Biochemist: The target is a HEAT repeat domain-containing protein from Pseudomonadota, possibly just one domain of it: MNTEEALDFLSQNQPMPSDALLSQDKIDRYDEVRRYFIDNPDARAISLFLRSYGEGDGWGVYQLVEDFFYQCDPDDVKKEIKIILEDKNTPDSVRYWVTQISAAFSDEMFRAGLEISLGSENPDIKEAAEMTISILDE

The starting design is an 84-residue minibinder: MSERDRFERLRRLQMEFNLKAFLRRVRELFGLNEIDDVREYFEDQIERFKRSREDGERDRAYRLEILEFNLEGSMEIMEEELRQ

Predicted starting complex, target first:
């Protein structure tokens, strides 16, 4: 696998299918791409990974994606998190995960976007926002 | 709090939080309402993982920890529901 192939896979999965429709081959490929970028950090993959989260937990893989973000410049990650959280059209699956991941980078710059998440009709997103805001206010 | 301590705390909070959401989604998305059906779903995920070939020992440990936490935690939640 090379960088162009890995970026192309993510670009075609914005977001990934829900866990109900997710094949073993697709999640294995996603995990291969995740491992590739951990070994070959590339800032172009930041937005693509953040927007790749499908409905569900990716059979345990989505929680591992943050290891890639820790290899990146935090300012690049925070910028993309802020853009996504402030976009009211962000799909629910993406908003759920990005709301949680913003707690790992904990910054007041996320507060406006977290208020959007807090106002969500989706109870999982609302609860994620409550948890994340609680961490900010500590 | 050290950066390592903060990371581990956040990881645990995320796993606990995600468990509740994912149990609800598994039951809704797959129509699994009985404790044995949910157990089979999570056990199947663990078995599929154990059969897979994977490259990183650290990544393998993290994936297994998450999958086992989801199985064990889902069973605890559903067993508590039955006691009520």
């Amino acid at each position: 696998m090379n960088t162009e192939e890995a970026l192309d896979f993510l670009s075609q999965n914005q977001p990934m299918p829900s866990d109900a429709l997710l094949s073993q081959d697709k999640i294995d490929r996603y995990d291969e791409v995740r491992r590739y970028f951990i070994d070959n950090p590339d800032a172009r993959a930041i937005s693509l990974f953040l927007r790749s989260y499908g409905e569900g937990d990716g059979w345990g893989v989505y929680q591992l994606v943050e290891d890639f973000f820790y290899q990146c410049d935090p300012d690049d990650v925070k910028k993309e998190i802020k853009i996504i959280l402030e976009d009211k059209n962000t799909p629910d699956s993406v908003r759920y995960w990005v709301t949680q991941i913003s707690a790992a980078f904990s910054d007041e710059m996320f507060r406006a976007g977290l208020e959007i998440s807090l106002g969500s009709e989706n109870p999982d997103i609302k609860e994620a926002a409550e948890m994340t805001i609680s961490i900010l206010d500590e | 709090m050290s950066e390592r301590d903060r990371f581990e705390r956040l990881r645990r909070l995320q796993m606990e939080f995600n468990l509740k959401a994912f149990l609800r989604r598994v039951r809704e998305l797959f129509g699994l309402n009985e404790i044995d059906d949910v157990r089979e779903y999570f056990e199947d995920q663990i078995e599929r993982f154990k059969r897979s070939r994977e490259d990183g020992e650290r990544d393998r440990a993290y994936r297994l920890e998450i999958l086992e936490f989801n199985l064990e935690g889902s069973m605890e939640i559903m067993e508590e529901e039955l006691r009520q």

How does it sit on the target?

Structural biologist: Every structure and outcome here is predicted, with no binding measurements behind it. The binder's first helix supplies most of the interface, running from target Y70 and A104 past Q100 and Y96 to the loops carrying E55 and A20. Its second helix touches target W59, and its third lies against target Q63 and L64. We compare each design with the parent, meaning the best design so far.

Biochemist: Binder F7, in the first helix, rests against target Y70. What does F7R do?

Structural biologist: Predicted affinity increases greatly, and this becomes the parent. Arginine keeps the Y70 contact, while binder R11, M15 and N18 gain contacts with target Q63. A positive charge may suit the nearby acidic target residues E66 and D67, although R7 shows no salt bridge.

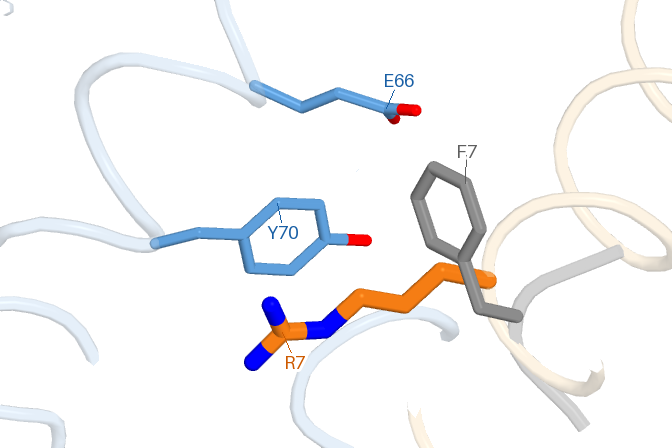
F7R beside target E66 and Y70, with the old side chain gray, the new one orange and target residues blue. In every panel, a dashed line is a polar contact in that particular model; the discussion ignores those that don't recur across predictions.

Biochemist: Further along that helix, F22 lies on the target loop at G56 and D57. What about F22I?

Structural biologist: It underperforms badly in silico. Isoleucine touches only D57, and binder R11 and M15 lose their packing against target Q63. The smaller, branched side chain seems to fit the loop less well in this parent.

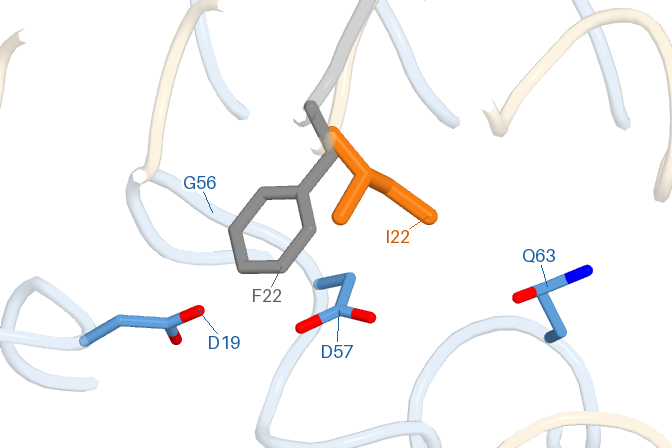
F22I with target D19, G56, D57 and Q63.

Biochemist: Suppose the binder takes R11K, F17G and G56D together. What do the old residues touch?

Structural biologist: R11 forms salt bridges with target E66 and D67, F17 covers target Y96, Q100, E127, A128 and M131, and the binder's own loop residue G56 has no consistent partner. The design is expected to be a much weaker binder, and it cannot be placed reliably on the target. Glycine at 17 removes a broad packing surface and may loosen the helix, but the three effects can't be separated.

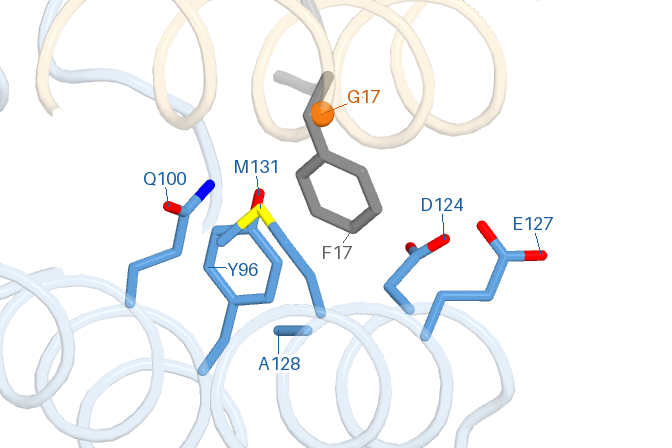
F17G facing target Y96, Q100, E127 and M131.

Biochemist: And F17L alone, on that same patch?

Structural biologist: The modelled interaction gets weaker. Leucine reaches the same target residues, though binder Q14 rearranges its hydrogen bonds and R11 loses packing. An aromatic ring probably fills this patch more fully.

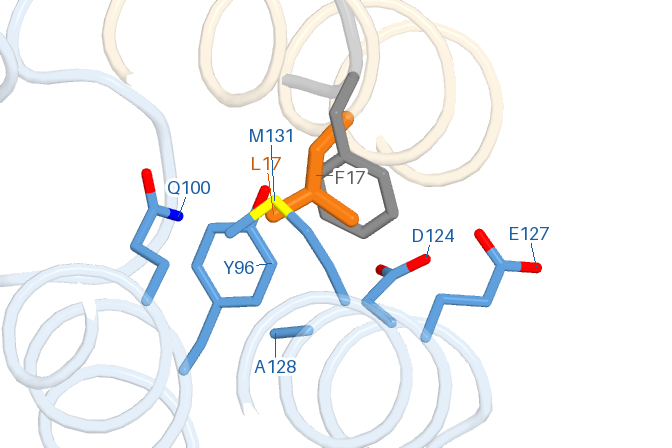
F17L among target Y96, Q100, E127 and M131.

Biochemist: Binder F30, late in the first helix, touches target A20. How does F30M fare?

Structural biologist: Predicted affinity decreases sharply. Methionine still meets A20, while the distant binder residues R11 and M15 lose packing. The local contacts don't explain so large a drop.

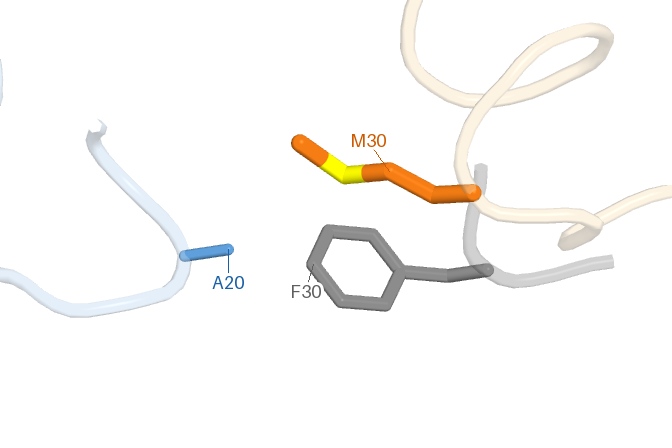
F30M next to target A20.

Biochemist: Back at binder R7, against target Y70, what happens with R7M?

Structural biologist: The modelled interaction gets far weaker. Methionine touches both Y70 and target A104, but binder R6 loses its hydrogen bond to the A104 backbone. With phenylalanine and methionine both trailing arginine, charge seems more useful here than hydrophobic contact.

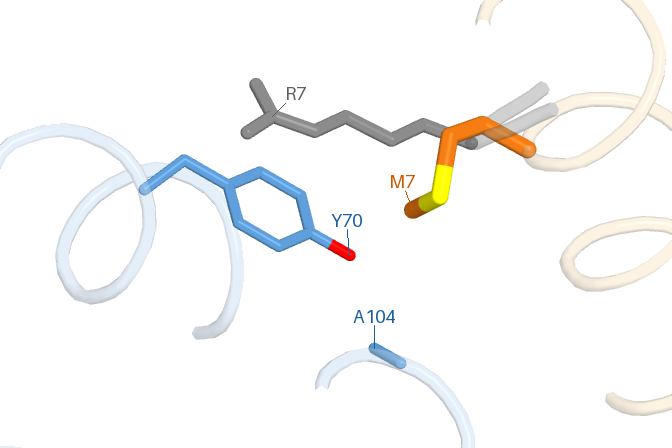
R7M with target Y70 and A104.

Biochemist: What about F17Y, N18T and E54N in combination?

Structural biologist: Next to binder F17 and its patch, N18 hydrogen bonds to target Q63, Y96 and Q100. Binder loop residue E54 pairs with target R35, near acidic D28 and E32. This design underperforms by a wide margin in silico. Tyrosine keeps only E127 and M131, threonine loses the Q63 bond, and N54 trades the salt bridge for a backbone hydrogen bond. Any of these could contribute.

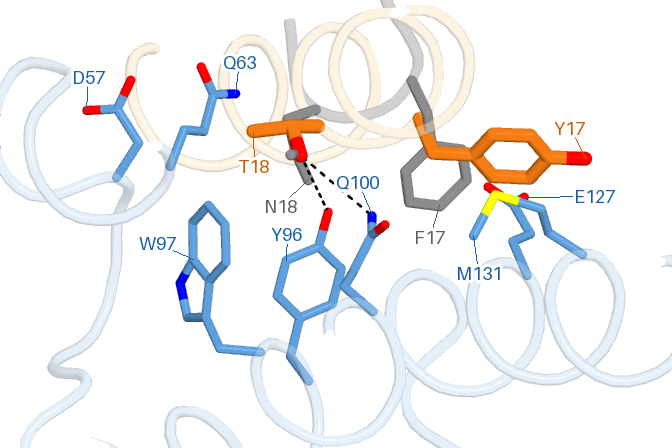
F17Y and N18T with target Q63, Y96, W97, Q100, E127 and M131.

Biochemist: Now take F22I, R25L and D55G. Binder F22 sits on target G56 and D57, R25 forms a salt bridge with target E55, and binder loop residue D55 has no lasting contact.

Structural biologist: That design outperforms the parent in silico, so all three substitutions carry forward alongside F7R. I22 rests on target G56, L25 lies against target E55, and G55 grazes target R35. Since F22I alone does poorly, its partners apparently compensate. Leucine may pack well beside isoleucine, or glycine may relax the binder's loop, but neither is isolated.

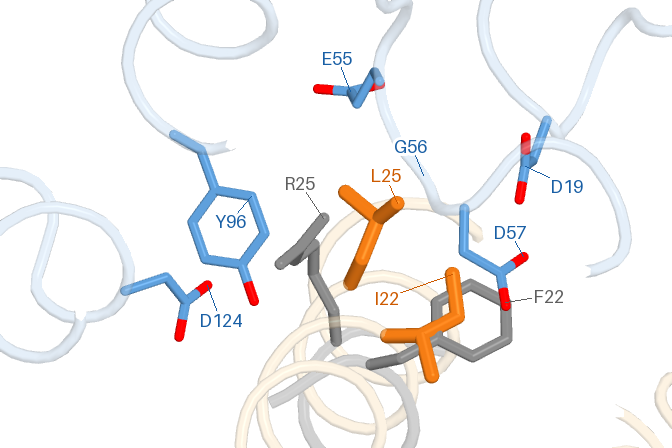
F22I and R25L near target E55, G56 and D57.

Biochemist: In this parent, F17 touches target E127 and M131, L25 touches E55, and F30 touches D19 and A20. What do F17W, L25H and F30M do?

Structural biologist: Predicted affinity is about unchanged, and the parent stays. Tryptophan meets target Q100, M131 and I135, histidine keeps E55, and methionine keeps A20. The patch at 17 seems to accommodate a larger ring, though gains and losses could be cancelling.

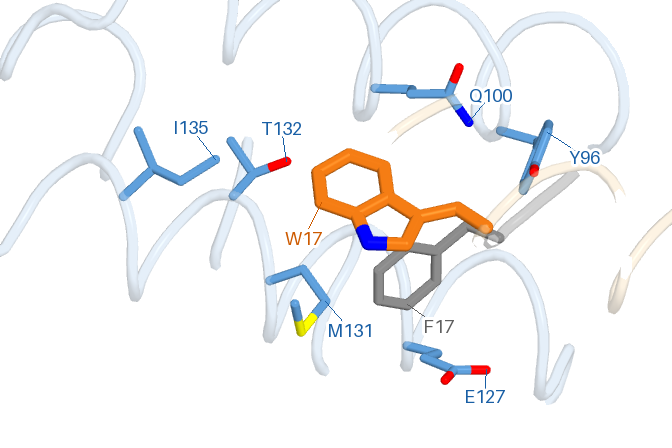
F17W with target Q100, E127, M131 and I135.

Biochemist: Consider R7K, L25A and D59G. Binder R7 and L25 contact target Y70 and E55, while D59, in the third helix, pairs with target R34 close to D31 and D67.

Structural biologist: A much weaker binder is expected. The pose shifts, lysine only brushes Y70, and neither A25 nor G59 holds a contact. Shortening all three side chains probably removes more support than any relief of charge repulsion at 59 repays.

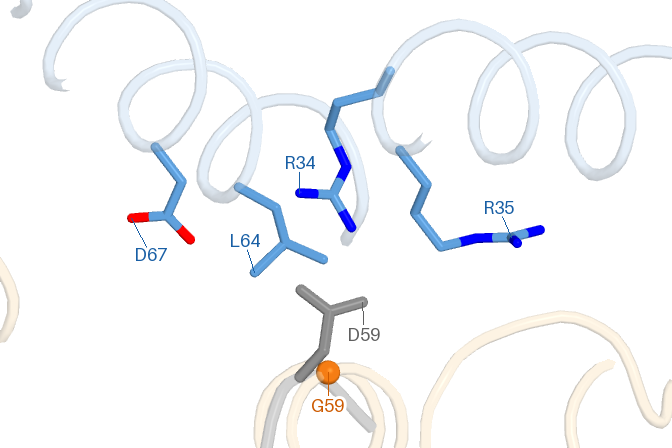
D59G near target R34, R35, L64 and D67.

Biochemist: Binder A21, in the first helix, sits against target Y96 and D124. How does A21R compare?

Structural biologist: It runs about level with the parent in silico and isn't kept. Arginine retains both contacts and adds a hydrogen bond to the backbone of target G56. The cost of ordering a long, flexible side chain may offset that bond.

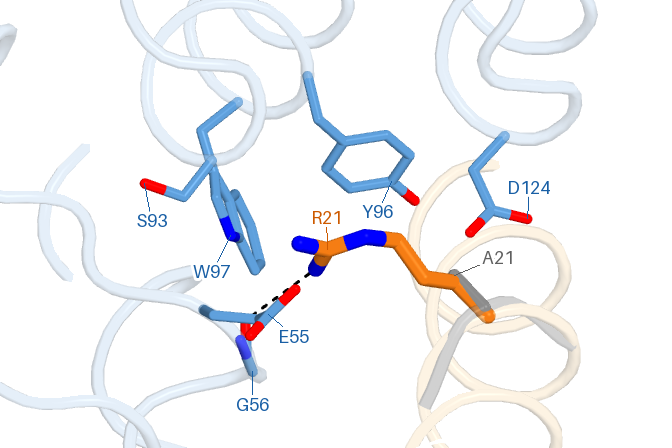
A21R with target G56, Y96 and D124.

Biochemist: What about L10Y, R63V and I66N?

Structural biologist: Binder L10 lies on target A103 and A104. In the third helix, R63 bonds to the backbone of target W59 and touches V61, while I66 leans on target Q63. Predicted affinity decreases steeply. Tyrosine additionally reaches target Q100 and I101, valine moves to G60 and L64 without the backbone bond, and asparagine bonds to Q63, which loses its bond with binder N18. Crowding at 10 or poorer anchoring of the third helix could be responsible.

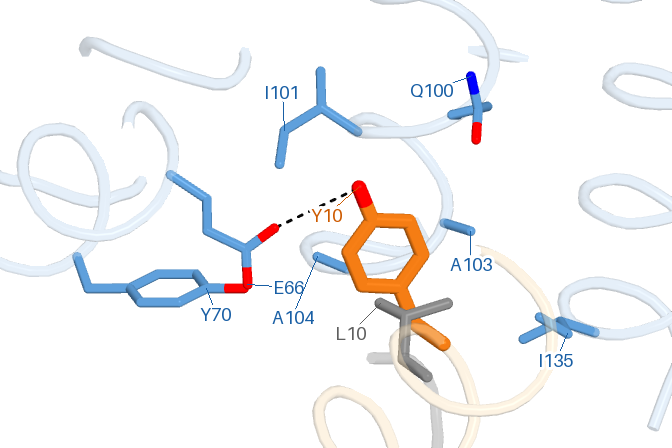
L10Y among target Q100, I101, A103 and A104.

Biochemist: And I66N by itself, replacing the isoleucine against target Q63?

Structural biologist: It underperforms in silico, though less severely than the triple substitution. Asparagine bonds to the backbone of target G60, but Q63 loses both that packing partner and its bond with binder N18. The new polar contact seems a poor exchange for isoleucine's fit.

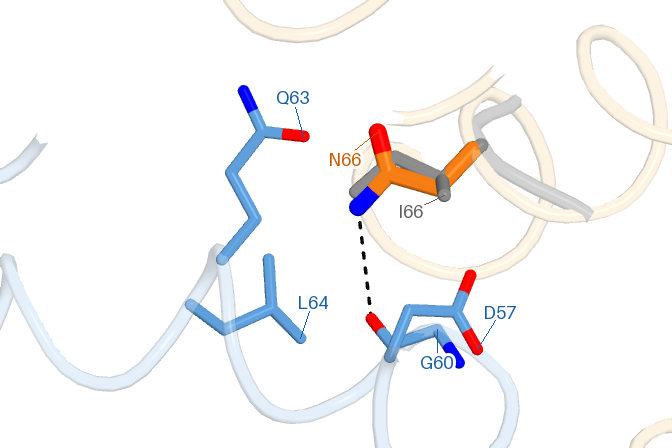
I66N with target D57, G60, Q63 and L64.

Biochemist: Binder K20, in the first helix, only skims target E127. What does K20T do?

Structural biologist: The modelled interaction gets much weaker. The binder adopts a different pose, with threonine lightly touching target A103 and A104. Lysine might help through its charge or by favoring a helix more than threonine does, but its faint contact doesn't explain the result.

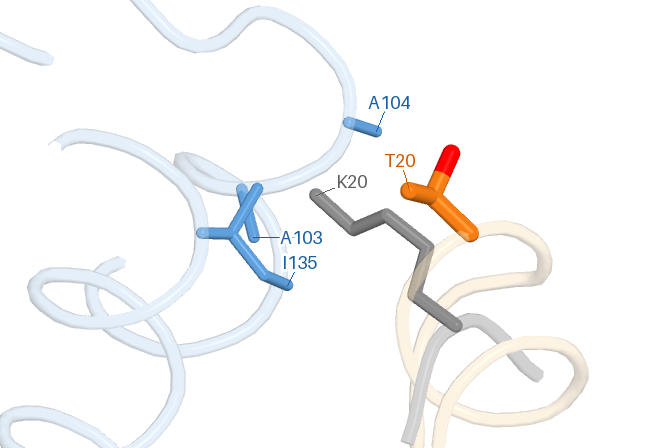
K20T near target A103, A104 and I135, with the old binder laid onto the new pose.

Biochemist: How does F30M fare in the current parent, where F30 covers target D19 and A20?

Structural biologist: Predicted affinity holds roughly steady, and the parent keeps F30. Methionine preserves both contacts. The same substitution is very costly in the earlier parent, so tolerance here appears to depend on the rest of the binder.

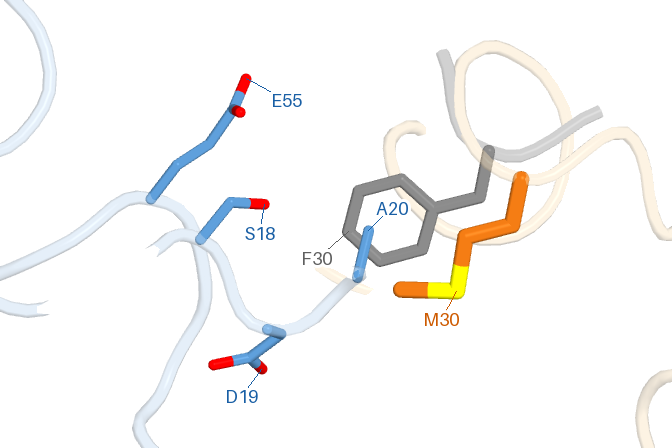
F30M with target S18, D19, A20 and E55.

Biochemist: And L25F, where the binder's leucine meets target E55?

Structural biologist: That is expected to be a weaker binder. Phenylalanine keeps E55 and also reaches target D19 and G56. Its bulk may shield acidic groups from water without giving them a polar partner.

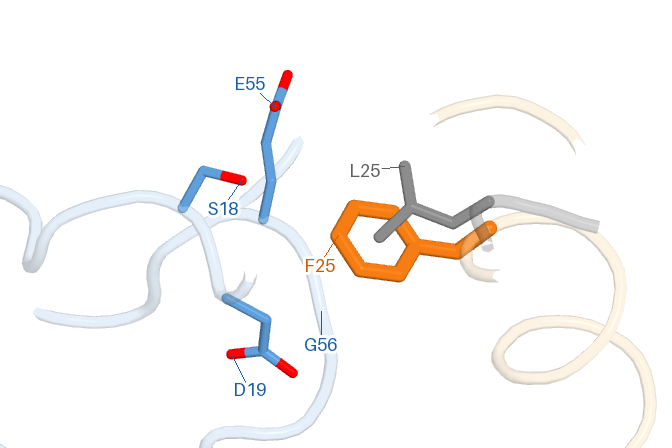
L25F beside target S18, D19, E55 and G56.

Biochemist: What of G55E, I66L and L67A? Binder G55 grazes target R35, I66 rests on Q63, and L67 lightly touches W59 and G60.

Structural biologist: The design underperforms heavily in silico. The new glutamate still only grazes R35, leucine at 66 moves to target G60, and alanine has no stable contact. Binder N18 again loses its bond to Q63. Altered third-helix packing or a less flexible loop could underlie the drop.

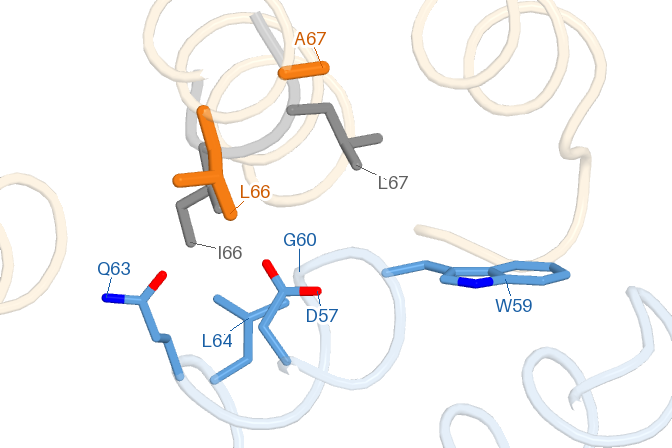
I66L and L67A with target W59, G60, Q63 and L64.

Biochemist: Which design is best overall?

Structural biologist: The one carrying F7R, F22I, R25L and D55G, which far outperforms the start in silico and has a confidently predicted interface: MSERDRRERLRRLQMEFNLKAILRLVRELFGLNEIDDVREYFEDQIERFKRSREGGERDRAYRLEILEFNLEGSMEIMEEELRQ

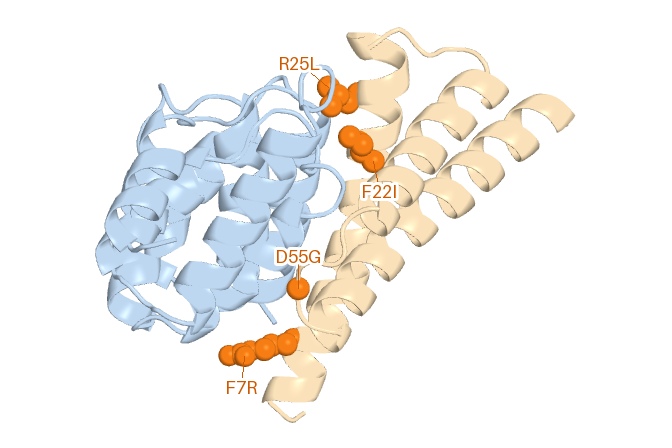
The final complex, with the target pale blue, the binder pale orange and side chains that differ from the start as orange spheres.

Biochemist: So what does this target want from a binder?

Structural biologist: The predictions favor a first helix with arginine at 7 beside target Y70, leucine at 10 on A103 and A104, phenylalanine or possibly tryptophan at 17 over M131, and asparagine at 18 bonding to Q63, Y96 and Q100. Isoleucine at 22 and leucine at 25 suit the target's E55 and G56 loop when combined with glycine at binder position 55. Binder R9 and R24 add salt bridges to target E138 and D124. In the third helix, the favored design has aspartate at 59 facing target R34, arginine at 63 reaching the W59 backbone, and isoleucine at 66 against Q63. The preferences at 10, 18, 59 and 63 are less certain because they rest on combined substitutions.

The predictions argue against shrinking binder residue 17, and against methionine at 7, threonine at 20, phenylalanine at 25, asparagine at 66 or F22I alone. Position 21 tolerates arginine, while methionine at 30 depends on the parent. Extra contacts by themselves are a poor guide to predicted affinity.